Engineer: The target is a WD40/YVTN/BNR-like repeat-containing protein from Barnesiella intestinihominis.

Target sequence: MLVSSCAIDGDVFTSTDGLNWKRLFTEISCQCITFDGKQFVAGGGGGRIWTSTDGENWTEHRALPSNFLPSKIKYGNGNYIIMGTLNRYWFVNQFVAISKDGINWTDLKKVTDESINDFCFITE

Starting binder: DDKKKYKFDTLFAFIKKGILHIIGVIMSDEPYTLKEAKKLHKKYRKKMLKKAKKKYKDIKEIKSFMIARASENGNEAIFFEN

This is the structural model for those sequences.
């Protein structure tokens, strides 16, 4: 099982057992990260999205507005959804963008004026 | 222009107890006129509400967020709500 997390300083950690973590020294500014079973997709400052198949070699994509501050990214039902805000000093006005491949993203769309803690995919 | 065609990306969701619940996403590969897209959106919205009610029977409304992108020659976005 391969899992990942972003450290406070933006570095990526990976683990195969959830107990022993390897710190990967990357040049990305990781705020949120997910794994779809084939690749990692990470969101960070400056509207940047990074993709990697191994967690060590990352490709940068400038896919989102430079003032976007992502907080959560998840893969579900064949899509990546990233959520965050455009206001660095105020955590209101939550926005989302959608991608099938982690590279090409829709424009940001505001989904609420209030802060939300998380998002999830409903199942049938 | 009612003959102009757009590709549509639509998120259907509801918010409950501080969590955004994603019901479904439709990202169209084919372009439609705005009239056609509005008809499709109304149909999909009804289906998405039924899906949401299976998990939360007390849900009476959902939010939908549709972006219409020009199919050719530029980045034009038109936003629709609900």
């Amino acid at each position: 099982m391969l899992v990942s997390s972003c450290a406070i300083d933006g570095d990526v950690f990976t683990s195969t057992d959830g107990l022993n973590w390897k710190r990967l020294f990357t040049e990305i500014s990781c705020q949120c990260i997910t794994f779809d079973g084939k690749q990692f997709v990470a969101g960070g400052g400056g509207g940047r999205i990074w993709t990697s198949t191994d967690g060590e070699n990352w490709t940068e994509h400038r896919a989102l507005p430079s003032n976007f501050l992502p907080s959560k990214i998840k893969y579900g039902n064949g899509n990546y959804i990233i959520m965050g805000t455009l206001n660095r000093y105020w955590f209101v006005n939550q926005f989302v963008a959608i991608s099938k491949d982690g590279i090409n993203w829709t424009d940001l769309k505001k989904v609420t004026d209030e802060s939300i803690n998380d998002f999830c995919f409903i199942t049938e | 222009d009612d003959k102009k065609k757009y590709k549509f990306d639509t998120l259907f969701a509801f918010i409950k107890k501080g969590i955004l619940h994603i019901i479904g996403v439709i990202m169209s590969d084919e372009p439609y006129t705005l009239k056609e897209a509005k008809k499709l959106h109304k149909k999909y919205r009804k289906k998405m509400l039924k899906k949401a009610k299976k998990k939360y029977k007390d849900i009476k409304e959902i939010k939908s967020f549709m972006i219409a992108r020009a199919s050719e020659n530029g980045n034009e976005a038109i936003f629709f709500e609900n």

All structures and outcomes here are model predictions, untested by experiment.

In what direction, if any, would the binder mutation Lys63→Arg move binding?

Analyst: Predicted binding stays about level. Lysine only grazes target Val111, while the longer arginine hydrogen-bonds to its backbone, with no evident benefit. The parent sequence keeps lysine.

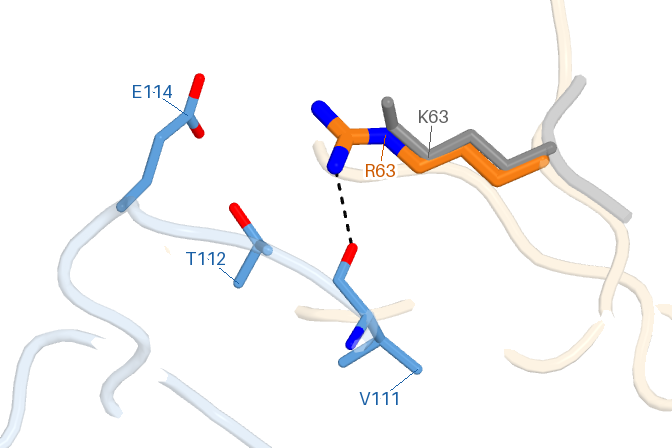
Lys63→Arg near target Val111, Thr112 and Glu114, with the old side chain gray, the new one orange and target residues blue. Here and below, any dashes link polar atoms that lie close in one sampled model; only those that persist from model to model count as bonds in the text.

Engineer: Is binding diminished in the Ala13→Tyr/Lys51→Pro mutant?

Analyst: No, it is predicted to improve, and this becomes the parent sequence. Alanine in the first strand has no steady contact, whereas tyrosine lies against target Val111 and hydrogen-bonds to its backbone. Proline gives up the helix lysine's packing on target Ile122. Tyrosine's reach may explain the gain, but neither mutation is isolated.

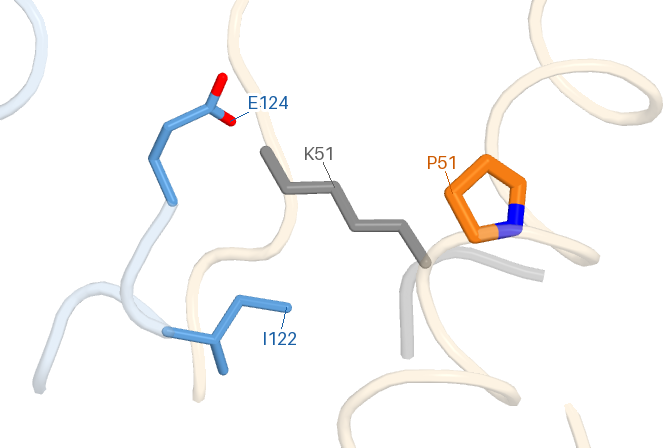
Lys51→Pro near target Ile122 and Glu124.

Engineer: What would you expect from Ile15→Met/Ala77→Leu?

Analyst: Probably much weaker binding. In the parent sequence, Ile15 rests on target Thr112 and Ile116, and Ala77 on target Asp107. The mutant has no reliable bound arrangement, so I can only guess that flexible methionine or bulkier leucine fits poorly.

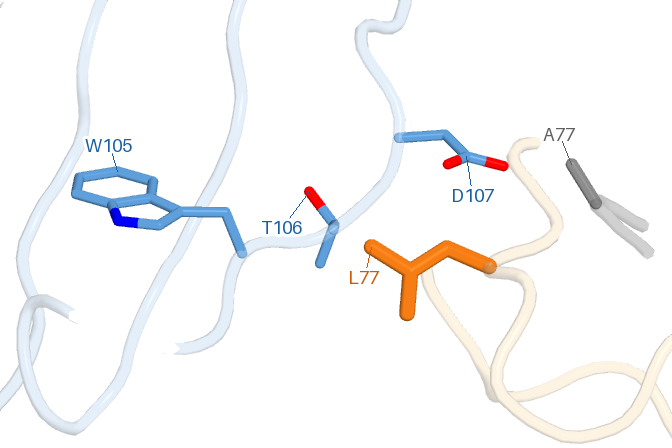
Ala77→Leu overlaid on the parent's pose, near target Trp105, Thr106 and Asp107.

Engineer: Which way, if either, would Phe65→Tyr move binding?

Analyst: Upward, by prediction, so it is carried forward. Phenylalanine in the third strand touches target Val96, Ile98 and Lys109, and tyrosine keeps only Lys109. Meanwhile, binder Val25 gains target Ile98, Met27 hydrogen-bonds to target Lys100 through the backbone, and Ala77 leaves target Asp107. The added hydroxyl may favor a slightly different seating.

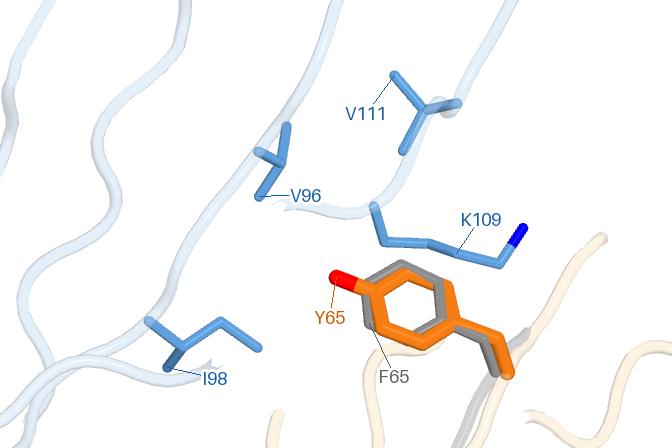
Phe65→Tyr near target Val96, Ile98, Lys109 and Val111.

Engineer: Does Ile23→Glu/Pro51→Val diminish binding?

Analyst: Yes, the predicted loss is large, with no dependable placement on the target. Binder Ile23 had packed against target Ile122, which Pro51 only brushed. A charge beside that hydrophobic side chain could be costly, though valine may contribute too.

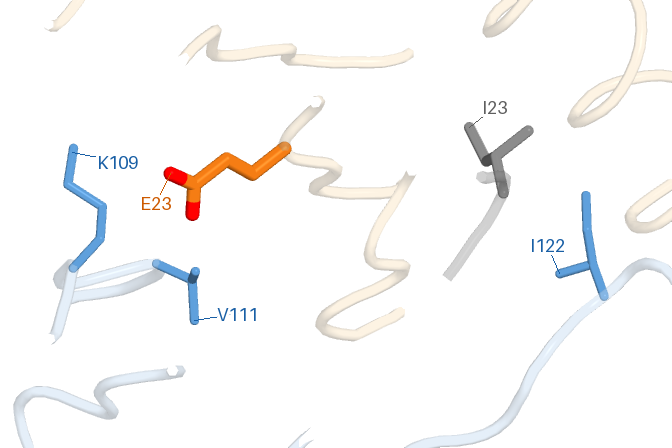
Ile23→Glu overlaid on the parent's pose, near target Lys109, Val111 and Ile122.

Engineer: What should Tyr13→His/Tyr65→Val do to binding strength?

Analyst: Probably weaken it greatly, and the bound position becomes uncertain. The tyrosines had covered target Val111 and Lys109, respectively. Both replacements are shorter and may fail to reach, but their effects cannot be separated.

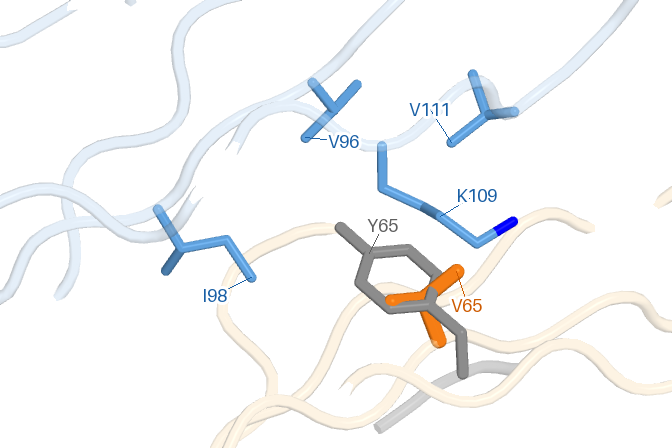
Tyr65→Val overlaid on the parent's pose, near target Val96, Ile98, Lys109 and Val111.

Engineer: In what direction, if any, does His21→Tyr shift binding?

Analyst: Sharply downward in the prediction, with no convincing complex. Histidine sits against target Cys120 and Ile122, between binder residues 20 and 22, whose backbones pair with the target's strand. The larger ring may crowd that junction.

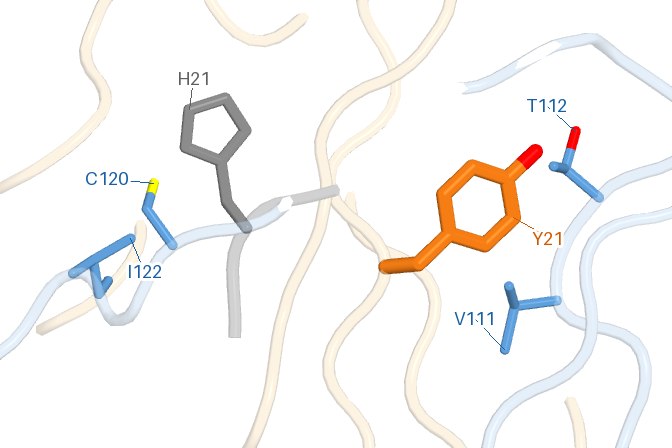
His21→Tyr overlaid on the parent's pose, near target Val111, Thr112, Cys120 and Ile122.

Engineer: Is binding reduced with Ile23→Val/Pro51→Lys?

Analyst: No, modelled binding is enhanced, making this the parent sequence. The smaller valine now only skims target Ile122, but the restored Lys51 packs there, as does binder Tyr56. Lysine's hydrocarbon stretch can cover a nonpolar residue, and removing proline may steady the helix, though neither mutation earns sole credit.

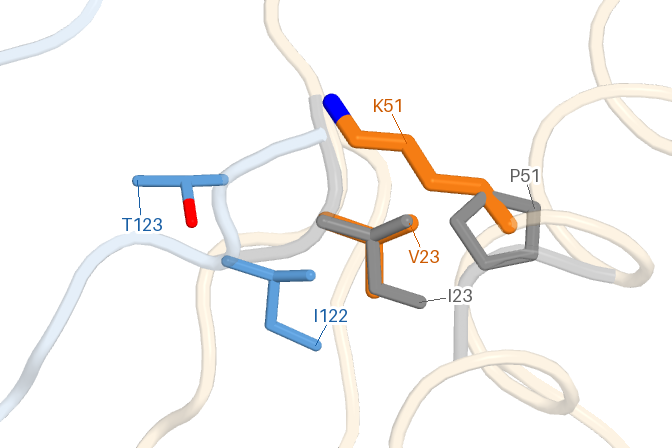
Ile23→Val/Pro51→Lys near target Ile122 and Thr123.

Engineer: What do you expect of Leu11→Val/Ile15→Thr?

Analyst: Probably far weaker binding, as no trustworthy pose emerges. Binder Leu11 had contacted target Ile98, and Ile15 target Thr112 and Ile116. Both replacements offer less hydrophobic surface, which may loosen the first strand's hold.

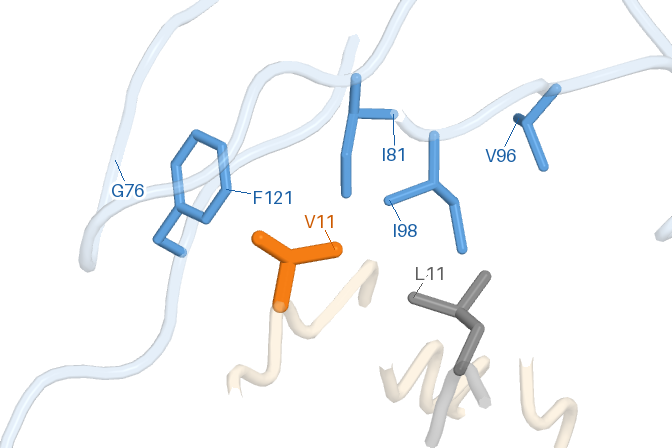
Leu11→Val overlaid on the parent's pose, near target Ile81, Val96, Ile98 and Phe121.

Engineer: Where, if anywhere, would Leu11→Ile take binding?

Analyst: Downward, according to the model. Both residues touch target Ile98, so the contacts leave this unexplained. Branching nearer the backbone may suit the site less well.

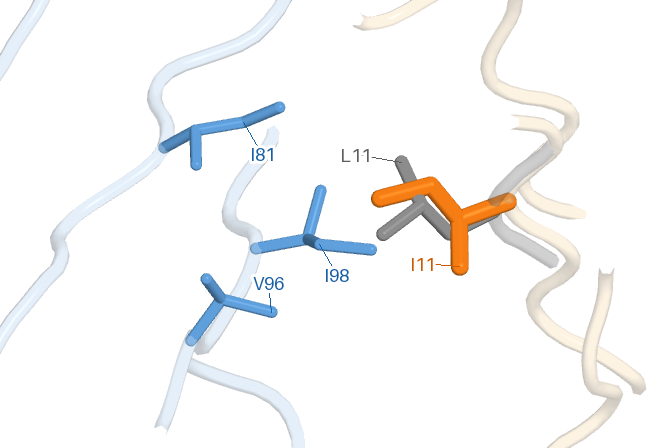
Leu11→Ile near target Ile81, Val96 and Ile98.

Engineer: Is binding diminished by Ile15→Thr/Tyr65→Phe?

Analyst: Yes, severely in the prediction, and the binder cannot be placed with confidence. The original residues contacted target Thr112 and Ile116, and target Lys109, respectively. Phe65 allowed a bound pose earlier, so I suspect polar threonine at a hydrophobic contact, although losing tyrosine probably costs something too.

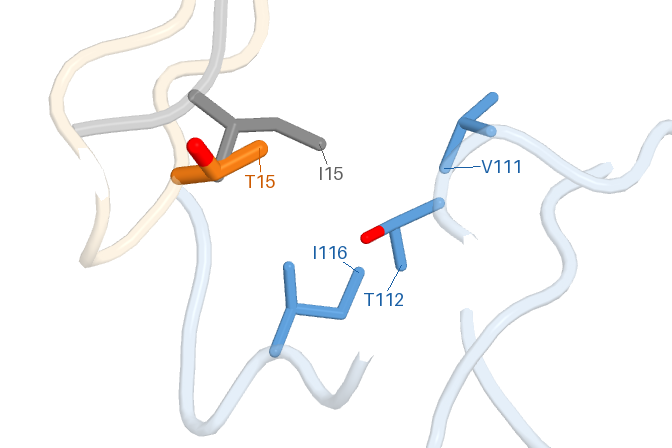
Ile15→Thr overlaid on the parent's pose, near target Val111, Thr112 and Ile116.

Engineer: What would Leu11→Val/Val25→Glu do to binding?

Analyst: Probably weaken it. Binder Val11 still reaches target Ile98. Glu25 keeps target Asn79 and hydrogen-bonds to target Asn77, but loses Ile98. Binder Lys51 gains a hydrogen bond to target Ile122's backbone, while Ile22 stops packing on target Cys120. The polar gains apparently fail to repay the lost packing.

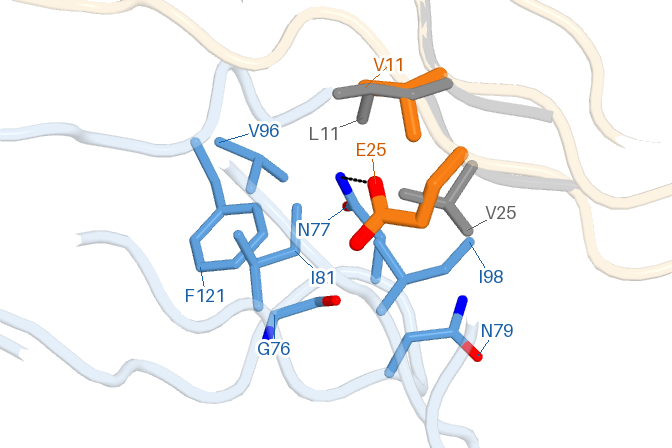
Leu11→Val/Val25→Glu near target Asn77, Asn79, Ile81 and Ile98.

Engineer: Which way, if any, does Ile22→Asp/Glu76→His move binding?

Analyst: Far downward, as computed. Aspartate preserves the backbone hydrogen bonds to target Cys120 and Ile122 and still touches target Ile81 and Phe121, but loses packing on Cys120. Burying a charge among those nonpolar residues is a plausible penalty. Binder His76 just grazes target Asp107, where glutamate had no steady contact, and may share the blame.

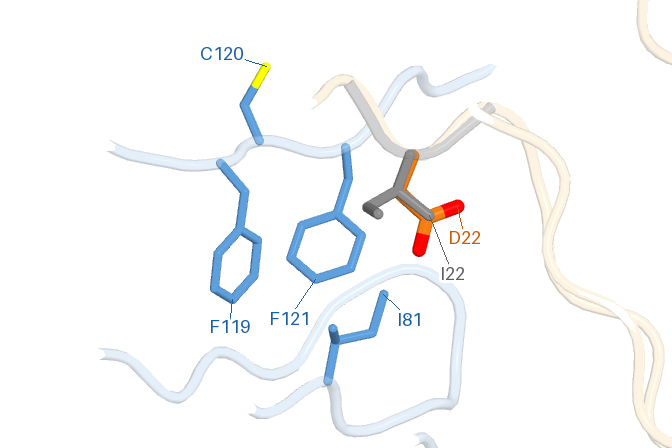
Ile22→Asp near target Ile81, Phe119, Cys120 and Phe121.

Engineer: Does binding fall in the Phe14→Tyr/Met27→Lys mutant?

Analyst: Yes, it is predicted to fall. Tyrosine largely loses phenylalanine's contact with target Ile122. Lysine still touches target Lys100, but loses methionine's backbone hydrogen bond there and its packing on target Ile98 and Ser99. Binder Asp29's salt bridge to Lys100 also disappears, perhaps because a second positive charge intrudes.

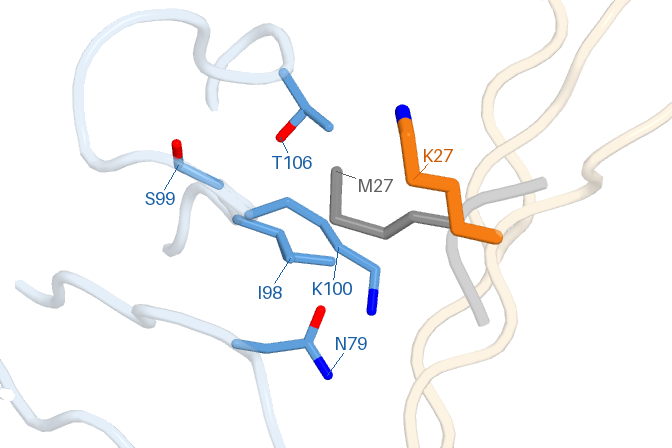
Met27→Lys near target Ile98, Ser99 and Lys100.

Engineer: What would you anticipate from Leu11→Ile/Glu76→Val?

Analyst: Probably a large drop in binding. Binder Ile11 still meets target Ile98, neither residue at 76 makes steady contact, and Tyr56 leaves target Ile122. Leu11→Ile alone costs less, suggesting that valine adds to the loss, though the contacts do not show how.

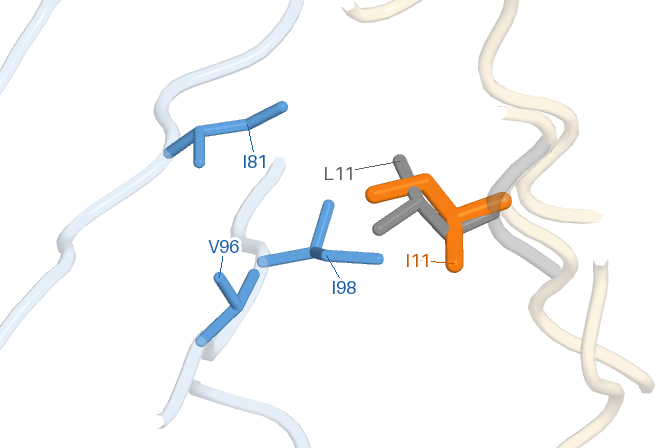
Leu11→Ile near target Ile81, Val96 and Ile98.

Engineer: In what direction, if any, would Leu20→Thr/Tyr65→Trp move binding?

Analyst: Steeply downward, by prediction. Leucine nestles against target Val111, Ile116 and Phe119, with backbone hydrogen bonds to target Asp118 and Cys120. Threonine retains only the Cys120 bond, and binder Gly18 loses its backbone bond to target Asn117. Tryptophan keeps target Lys109 and adds Ile98. Losing leucine's anchor may unzip the strand pairing, though tryptophan's bulk could also interfere.

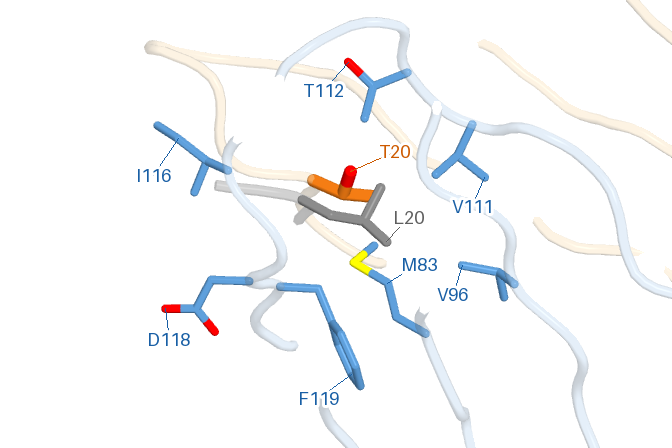
Leu20→Thr near target Val111, Ile116, Asp118 and Phe119.

Engineer: Which design comes out best overall?

Analyst: The one carrying Ala13→Tyr/Ile23→Val/Phe65→Tyr, with Lys51 restored. Its interface is confidently modelled, and its predicted binding far exceeds the start's.

Final binder: DDKKKYKFDTLFYFIKKGILHIVGVIMSDEPYTLKEAKKLHKKYRKKMLKKAKKKYKDIKEIKSYMIARASENGNEAIFFEN

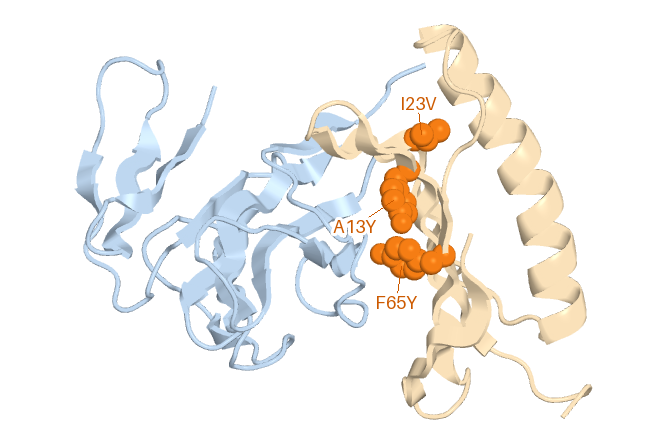
The final complex, with the target pale blue, the binder pale orange and side chains that differ from the start as orange spheres.

Engineer: What does this target want from a binder?

Analyst: The predictions favor backbone pairing from binder Gly18, Leu20 and Ile22 to the target's stretch from Asn117 to Ile122, supported by hydrophobic side chains at 20 and 22 and histidine at 21. Around that core, they favor binder Leu11, Val25 and Met27 on target Ile98, Ile15 on target Ile116, and tyrosines at 13 and 65 against target Val111 and Lys109. Binder Phe14, Lys51, Lys55 and Tyr56 cover target Ile122, while Asp29 and Glu81 form salt bridges with target Lys100 and Lys109.

They disfavor tyrosine at binder position 21 and isoleucine at 11. Evidence from paired mutations also argues against charges at 22, 23, 25 and 27, threonine at 15 or 20, and replacing Glu76. An extra hydrogen bond is no guarantee of stronger predicted binding, especially when nonpolar packing is lost.